Editing an antibody Fv against a Sphingopyxis DUF1971 protein

The target, a DUF1971 domain-containing protein from Sphingopyxis: MRGARLPDDCAAYRRLGPFTTATLPPGLLRAHALKPGCCGLATIAAGHIGIVWEDAPDRSIRLGAGDNIVIAPERRHHIAVDGEFTLEIGLNRQSESAVVESAAAKA

The starting antibody Fv: VH: EVQLVESGGGLVQPGGSLRLSCAASGFTFSSYYMTWVRQAPGKGLEWVSYIQPSGRYTYYADSVKGRFTISRDNSKNTLYLQMNSLRAEDTAVYYCARIVVTPKKWASDVWGQGTLVTVSS VL: DIQMTQSPSSLSASVGDRVTITCQASQDIDRSLNWYQQKPGKAPKLLIYDASSLETGVPSRFSGSGSGTDFTFTISSLQPEDIATYYCQQVWFNSLTFGQGTKVEIK

Predicted complex (target, then binder):
């Protein structure tokens, strides 16, 4: 997936990573979600990862270098890995929300 | 009949070295993460180190980083902890445990009975 | 750098009492929290994983709840065999940190 863009009402407030196979926190490999009002922009700099949606595991997606994806608030998911990768995560706050930090900020 | 048995504990002087072993049986050792957890006399549990199934990636508590090395030999179903530059505060019972890892579970479900390491002048 | 703080450090209760132990994480860990029981002279035993999931063979009087930073472990009706020290453990970060433990005794 290439050229994904954040919704116009999202503003970046924190960056996580870069993460590699060696440094990725175990929590990102487990089912988790972003807090209300927080969306994530995952960008693959090298290698491949998968995103598995807990509510629709048959719609999981594989991302490679140069791809990005927007992760909606509160949608439970996990990262699937099969090899070496480099992943960057941008955390973004929606302008219509009074929400506090997302779960992903703890990565 | 899953079993983990630690060995190699004993008395050692400060600055010395010791190698712990953990023999695994009753399960496919090479498919599991493995960890060392220690407990000083009268104290709580302290995570020491864990290792991925292939042995390629290893992780350490700050208190032991640079002094301890976790490793595994999957052909012998054995986990190791090489402990160098030992200090009095490393005195503890050392447990090995396997870690079950799935998207919904990351937990140490089987533990050995421990081996005592005493670091004393 | 993540700290796990249990409360209380010790408690004494009667058989049949409801016992509650809390665990606070210094950072959001989603549901990446385990509870272990350690009886005197024995290795730890896994009771609860993923904050609230009961390990196979563990009596239903044990339960866990919470997400984020605040977690609760409950024994609904304390039994004599429940004399032990109980530990929480976070497994979101690579450091797999334990709480300091809660000693439970029968009065």
């Amino acid at each position: 997936m290439r050229g994904a863009r954040l919704p116009d009402d999202c503003a970046a407030y924190r960056r996580l990573g870069p993460f590699t196979t060696a440094t990725l926190p175990p929590g990102l490999l487990r089912a988790h979600a972003l807090k209300p009002g927080c969306c994530g922009l995952a960008t693959i700099a090298a290698g491949h990862i998968g995103i598995v949606w807990e509510d629709a595991p048959d719609r999981s997606i594989r991302l490679g270098a140069g791809d990005n994806i927007v992760i909606a608030p509160e949608r439970r998911h996990h990262i699937a890995v099969d090899g070496e990768f480099t992943l960057e995560i941008g955390l973004n706050r929606q302008s219509e929300s009074a929400v506090v930090e997302s779960a992903a900020a703890k990565a | 009949e899953v079993q983990l048995v630690e060995s190699g504990g004993g008395l050692v002087q400060p600055g010395g070295s010791l190698r712990l072993s953990c023999a695994a049986s009753g399960f496919t050792f090479s498919s599991y993460y493995m960890t060392w957890v220690r407990q000083a006399p009268g104290k709580g549990l302290e995570w020491v180190s864990y290792i991925q199934p292939s042995g390629r990636y290893t992780y350490y508590a700050d208190s032991v980083k640079g002094r301890f090395t976790i490793s595994r030999d999957n052909s012998k179903n054995t986990l190791y902890l090489q402990m160098n530059s030992l200090r009095a505060e490393d005195t503890a019972v050392y447990y090995c445990a396997r870690i079950v890892v799935t998207p919904k579970k990351w937990a140490s479900d089987v533990w050995g009975q421990g081996t005592l390491v005493t670091v004393s002048s | 750098d993540i700290q796990m703080t249990q409360s209380p450090s010790s408690l004494s209760a009667s058989v049949g009492d409801r016992v509650t132990i809390t665990c606070q994480a210094s950072q959001d860990i989603d549901r990446s929290l385990n509870w272990y029981q350690q009886k005197p002279g024995k290795a730890p035993k896994l009771l609860i994983y993923d904050a609230s999931s009961l390990e196979t063979g563990v009596p239903s009087r044990f339960s866990g709840s919470g997400s984020g930073t605040d977690f609760t472990f409950t024994i609904s009706s304390l039994q004599p065999e429940d004399i032990a020290t109980y530990y929480c453990q976070q497994v979101w970060f690579n450091s797999l940190t334990f709480g300091q433990g809660t000693k439970v005794e029968i009065k």

The site centred on target residues T21 to K35, a run of loop with a short helix at P26 to L29. Around it lay R76, H78, E84 and the C-terminal residues, including K106. Antibody residues carry the prefix H: or L: for the heavy or light chain and are numbered sequentially along each, while target residues have no prefix. Every structure and binding effect described here was predicted by computation, not measured. Each round was built on the parent, the best design up to that point.

Round 1. L:N94I replaced a CDR-L3 asparagine that rested against P26. The change was probably neutral for binding, and the parent stayed. Isoleucine touched both T23 and P26, while the hydrogen bond from H:Y59 shifted from the backbone of A22 to that of T21. Extra nonpolar contact alone seemed to buy little here.

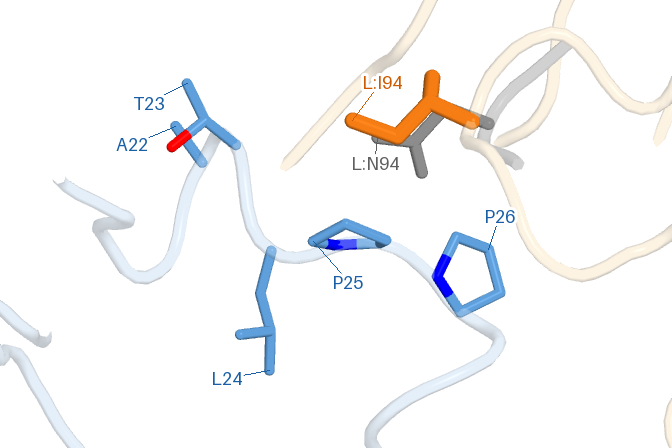
L:N94I beside target residues A22 to P26, with the old side chain in gray, the new one in orange and the target in blue. Here and below, any dashes link polar atoms that lie close in one sampled model; only those that persist from model to model count as bonds in the text.

Round 2. L:N94H changed the same asparagine next to P26. This variant was predicted to gain affinity and became the parent. Histidine hydrogen-bonded to the backbone of T23 and L24 and lay against P25 and P26, and L:D28 gained packing against K35. A polar ring probably suited this stretch because it could both engage exposed backbone and cover proline.

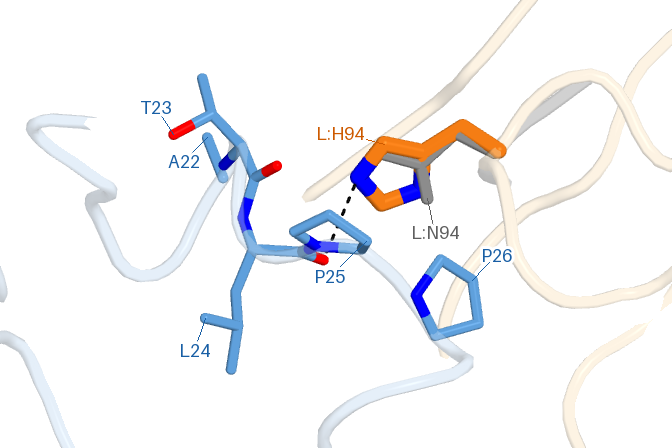
L:N94H with target residues A22 to P26.

Round 3. H:Y50R+L:R31Y replaced a CDR-H2 tyrosine that grazed P26 and a CDR-L1 arginine near the like charge of R76. Predicted affinity turned out lower. H:R50 remained marginal and L:Y31 leaned on R76, but L:D30 lost its hydrogen bond to the A33 backbone. That loss may have outweighed any relief from repulsion, though neither edit could be singled out.

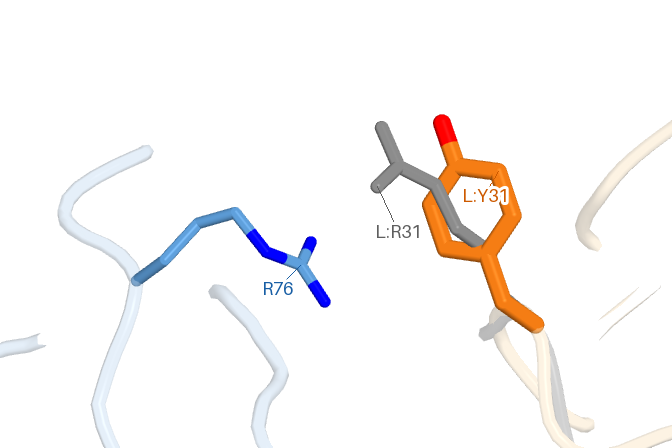
L:R31Y with target residue R76.

Round 4. H:Y50R+H:Y59R altered two CDR-H2 tyrosines, the first brushing P26, the second lying against A22 and hydrogen-bonding to its backbone. The modelled grip loosened sharply. H:R59 kept the hydrogen bond but not the packing, H:R50 still only brushed P26, and L:H94 lost its bond to L24. Flexible, charged side chains may have fitted this uncharged stretch poorly.

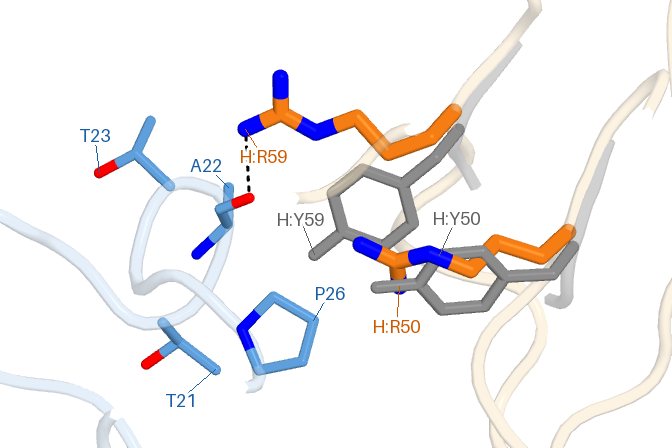
H:Y50R+H:Y59R with target residues T21, A22, T23 and P26.

Round 5. H:Y59T changed only the tyrosine that covered A22 and bonded to its backbone. Against the parent, the computed outcome was strongly negative for binding. Threonine made no lasting contact with the target. It has a hydroxyl too, but presumably could not reach A22 from so short a side chain.

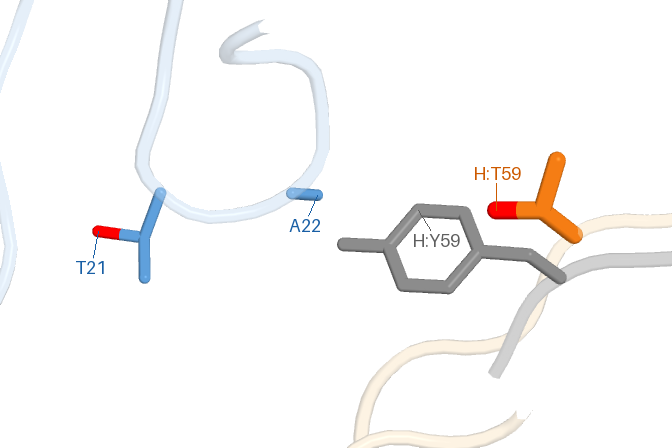
H:Y59T with target residues T21 and A22.

Round 6. In L:D30Y+L:F93I, the CDR-L1 aspartate had touched H32, hydrogen-bonded to the A33 backbone and formed a salt bridge with R76, while the CDR-L3 phenylalanine had only skimmed P26. This was probably a much worse binder. The complex could not be modelled reliably, so no new contacts could be read. Losing the carboxylate was a plausible cause, but an unproven one.

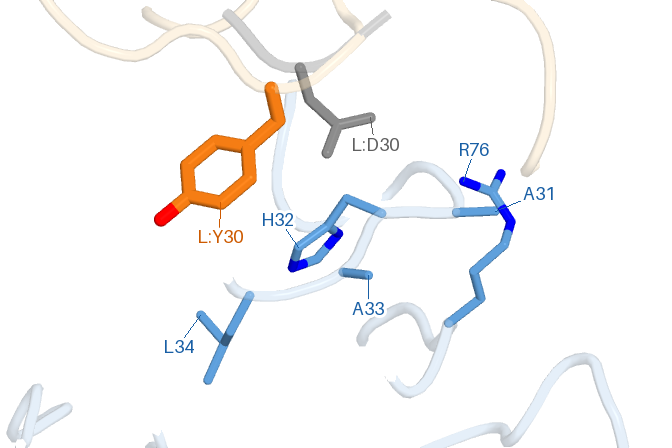
L:D30Y with target residues A31 to L34 and R76.

Round 7. L:D30M+L:W92H replaced that aspartate and a CDR-L3 tryptophan that lay across G27, L28 and H32, with a backbone-to-backbone hydrogen bond to G27. The variant was predicted to lose a great deal of affinity. Methionine kept only the H32 contact, and histidine held G27 and L28 but missed H32. Contacts gained by L:D50 with R30 and L:H94 with A22 apparently could not offset the missing charge, smaller ring and packing lost at K35 and P25.

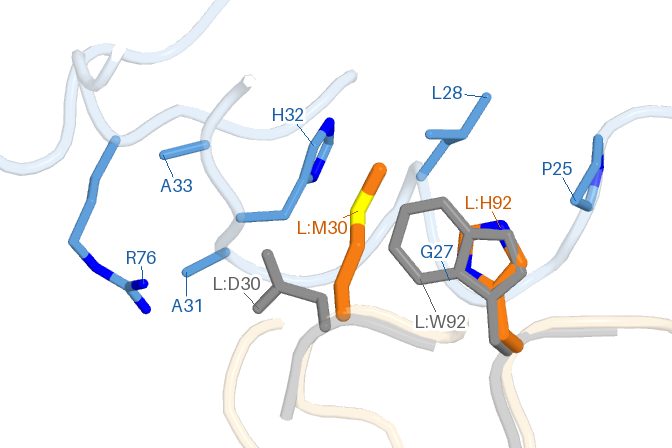
L:D30M+L:W92H with target residues including G27, L28, H32, A33 and R76.

Round 8. H:R56K+L:H94N changed a CDR-H2 arginine paired with E84 and the histidine that engaged T23 to P26. Computed affinity came out lower. Lysine preserved the salt bridge, whereas asparagine kept only the contact with P26. Since this reversed round 2, losing the histidine was the likelier cause.

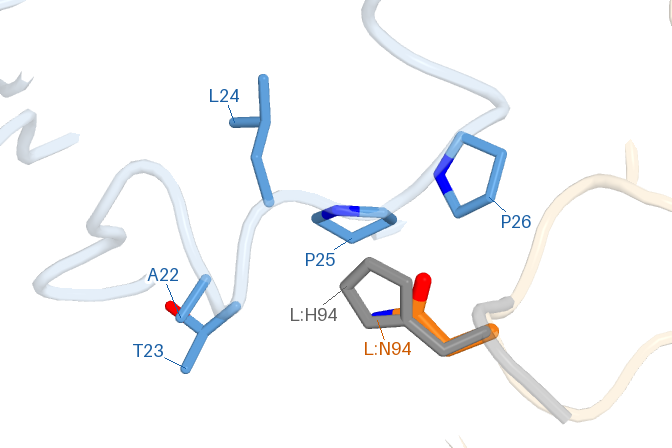
L:H94N with target residues A22 to P26.

Round 9. H:Y59F+H:K105G removed the hydroxyl from the tyrosine on A22 and the side chain from a CDR-H3 lysine that hardly reached R30. The predicted grip slackened greatly, and the binder had no dependable placement. Phenylalanine cannot make a side-chain hydrogen bond and glycine may have made the loop floppier, so either could have contributed.

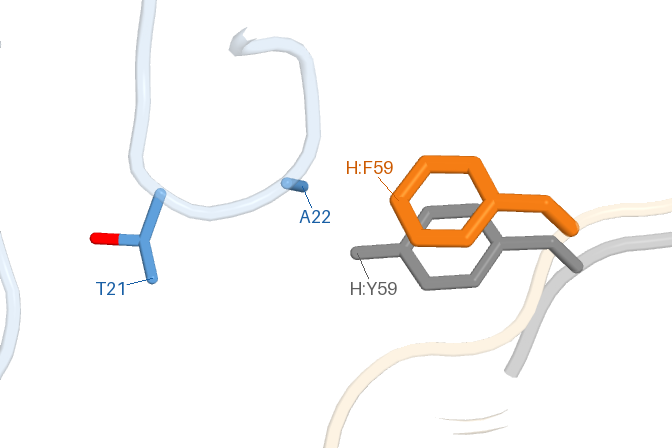
H:Y59F with target residues T21 and A22.

Round 10. H:Y59T+L:D30P replaced both the tyrosine on A22 and the aspartate that engaged H32, A33 and R76. The computed effect on binding was heavily negative, with no trustworthy arrangement of the complex. H:Y59T had been very costly alone, so the share due to proline, which removes the charge and constrains the backbone, remained unknown.

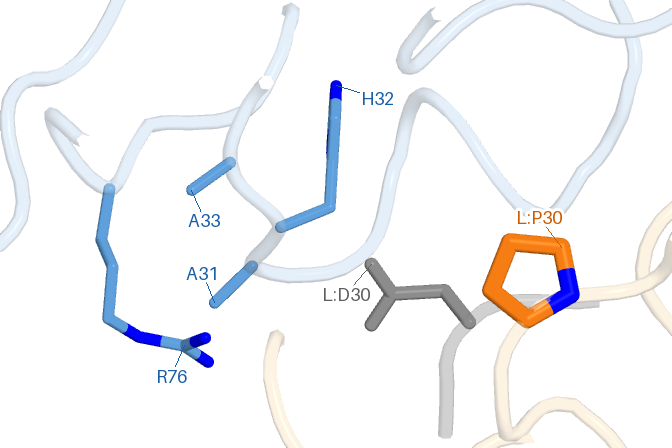
L:D30P with target residues A31, H32, A33 and R76.

Round 11. H:Y50N+H:P103G changed the tyrosine at the edge of P26 and a CDR-H3 proline that sat against H78, its backbone hydrogen-bonded to that of A31. The result was probably a far weaker binder. Glycine kept the backbone bond but lost H78, asparagine made no persistent contact, and L:H94 lost its T23 bond and P25 packing. Proline may have stiffened the loop, and the tyrosine may have supported its neighbours.

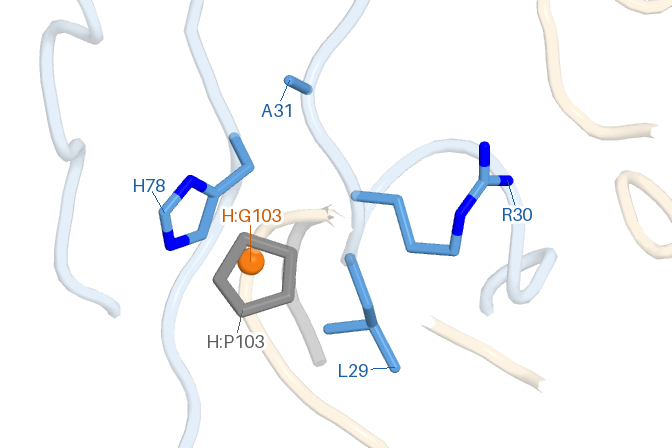
H:P103G with target residues L29, R30, A31 and H78.

Round 12. H:W106F+L:D50E replaced a CDR-H3 tryptophan lying against P26 and R30, and a CDR-L2 aspartate that had paired with R30 in the starting design but had no stable contact in the parent. The variant was expected to gain affinity, and both edits were carried forward. Phenylalanine kept both contacts and glutamate formed a salt bridge with R30, although packing by L:D28 at K35 and L:H94 at P25 lapsed. Glutamate's extra methylene plausibly supplied the reach, but neither edit was tested alone.

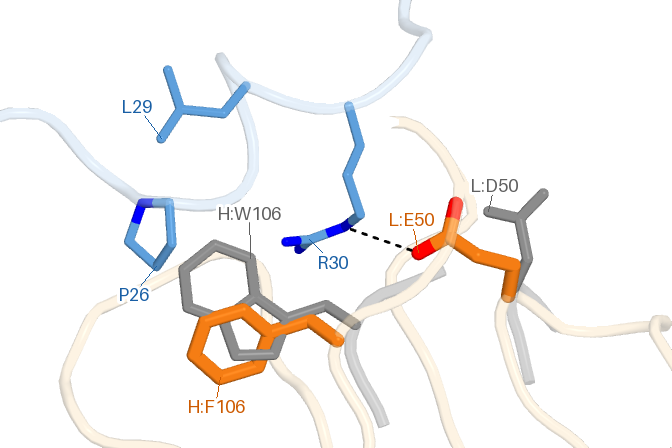
H:W106F+L:D50E with target residues P26, L29 and R30.

Round 13. L:H94I replaced the histidine, which in the new parent touched P26 and bonded to the backbone of A22, T23 and L24. Predicted affinity fell. Isoleucine merely rested on T23, H:Y59 again switched to T21, and L:D28 and L:D30 lost packing against K106. Together with round 1, this suggested that histidine's advantage lay in its hydrogen bonds, which an aliphatic side chain cannot make.

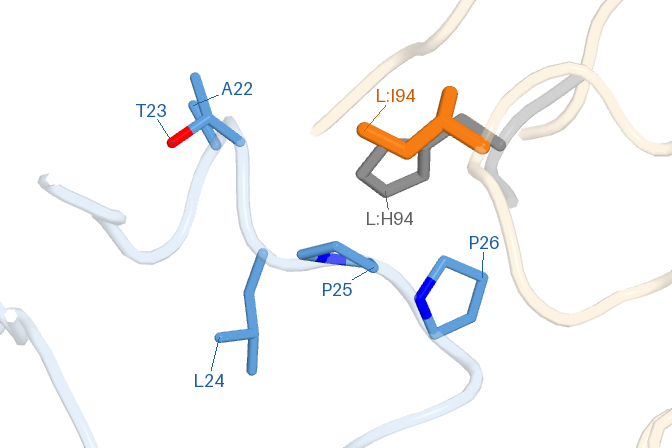
L:H94I with target residues A22 to P26.

Round 14. L:F93Y+L:H94N changed the phenylalanine that skimmed P26 and A107, along with the histidine bonded to A22 through L24. The modelled grip loosened. Tyrosine only grazed P26, asparagine bonded to T23 alone, and L:D30 lost its packing and salt bridge with K106. Asparagine again looked an incomplete substitute, though the tyrosine may have shared the cost.

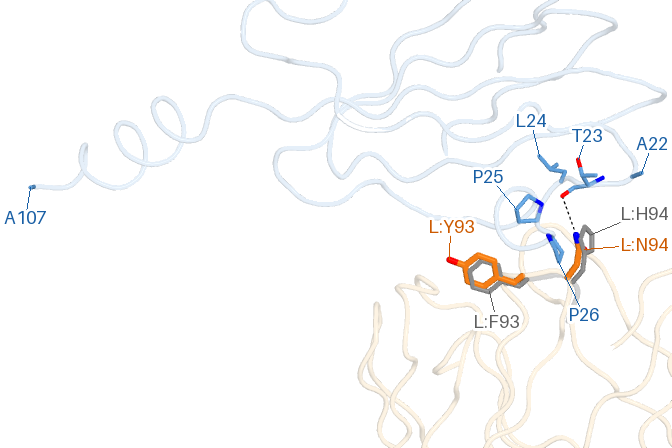
L:F93Y+L:H94N with target residues A22 to P26 and A107.

Round 15. In H:Y57I+L:S32H, the CDR-H2 tyrosine had covered T21 and A22 and hydrogen-bonded to E84, and the CDR-L1 serine had hydrogen-bonded to R30. The computed outcome was severely negative for binding, and no binding geometry could be trusted. Isoleucine lacks the ring and hydroxyl, and histidine may have crowded R30, but both explanations were conjecture.

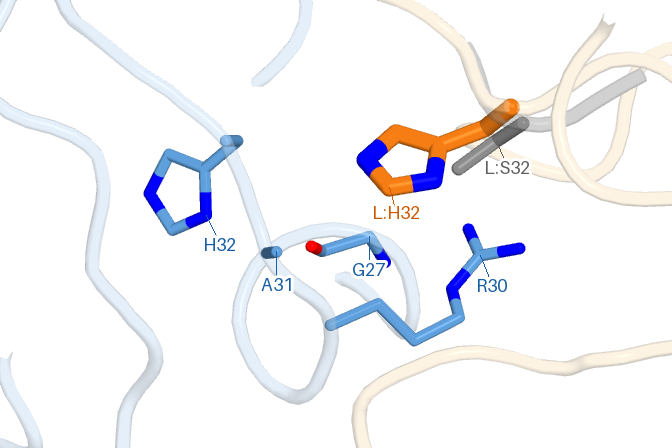
L:S32H with target residues G27, R30, A31 and H32.

Round 16. L:D30S+L:W92Y revisited the aspartate and tryptophan, which in this parent engaged K106 as well as their earlier partners. This was probably a worse binder. Serine barely reached A31 and H32, giving up the A33 bond and the salt bridges to R76 and K106. Tyrosine held G27 and L28 and added P25, but lost H32 and K106. As in round 7, a neutral residue combined with a smaller ring seemed to leave this patch poorly covered.

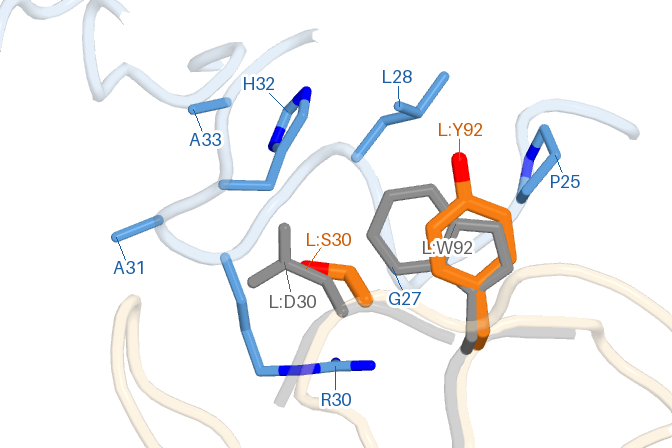
L:D30S+L:W92Y with target residues including P25, G27, L28, A31, H32 and A33.

Round 17. L:R31Y alone replaced the arginine near the like-charged R76. The variant was predicted to lose affinity. Tyrosine settled against R76, but L:D28 and L:D30 lost packing against K106, and L:D30 lost its salt bridge there. As in round 3, the neighbouring aspartate was disturbed, suggesting that the arginine helped position CDR-L1 despite the apparent repulsion.

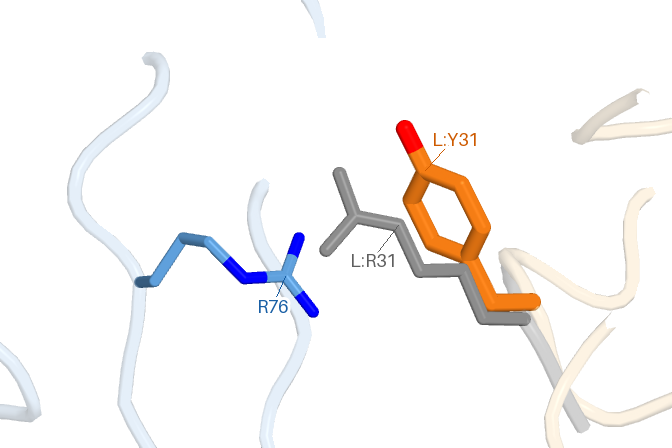
L:R31Y with target residue R76.

The best design was the round 12 variant, carrying L:N94H+H:W106F+L:D50E. It was predicted to bind far better than the starting Fv, with a confidently modelled interface.

Its sequence: VH: EVQLVESGGGLVQPGGSLRLSCAASGFTFSSYYMTWVRQAPGKGLEWVSYIQPSGRYTYYADSVKGRFTISRDNSKNTLYLQMNSLRAEDTAVYYCARIVVTPKKFASDVWGQGTLVTVSS VL: DIQMTQSPSSLSASVGDRVTITCQASQDIDRSLNWYQQKPGKAPKLLIYEASSLETGVPSRFSGSGSGTDFTFTISSLQPEDIATYYCQQVWFHSLTFGQGTKVEIK

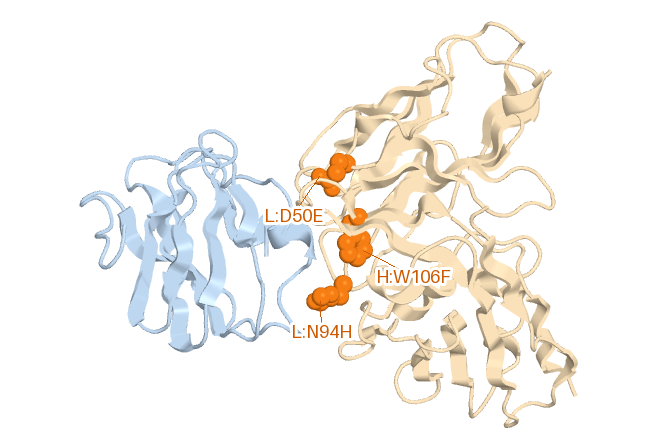
The final complex, with the target in pale blue, the binder in pale orange and side chains that differ from the start as orange spheres.

Along T21 to P26, the predictions favored rings that could also hydrogen-bond to exposed backbone. Histidine at L:94 and tyrosine at H:59 had the clearest support, coming from single edits. At the target's basic residues they favored well-placed carboxylates: L:D28 for K35, L:D30 for R76 and K106, and the longer L:E50 for R30, which also met L:S32 and the ring of H:F106. The best model further used the broad indole of L:W92 over G27, L28 and H32, H:P103 against H78, and H:R56 and H:Y57 at E84. Evidence for these came only from paired edits or contacts.

The predictions argued against shortening H:Y59, putting isoleucine or asparagine in place of L:H94, and swapping L:R31 for tyrosine merely to relieve a like-charge contact. Every variant that neutralized L:D30, shrank L:W92 or replaced H:Y50 also fared worse, though always alongside another edit. Overall, the models favored side chains with the reach and polarity to meet the target's backbone and charges over those that only added surface contact.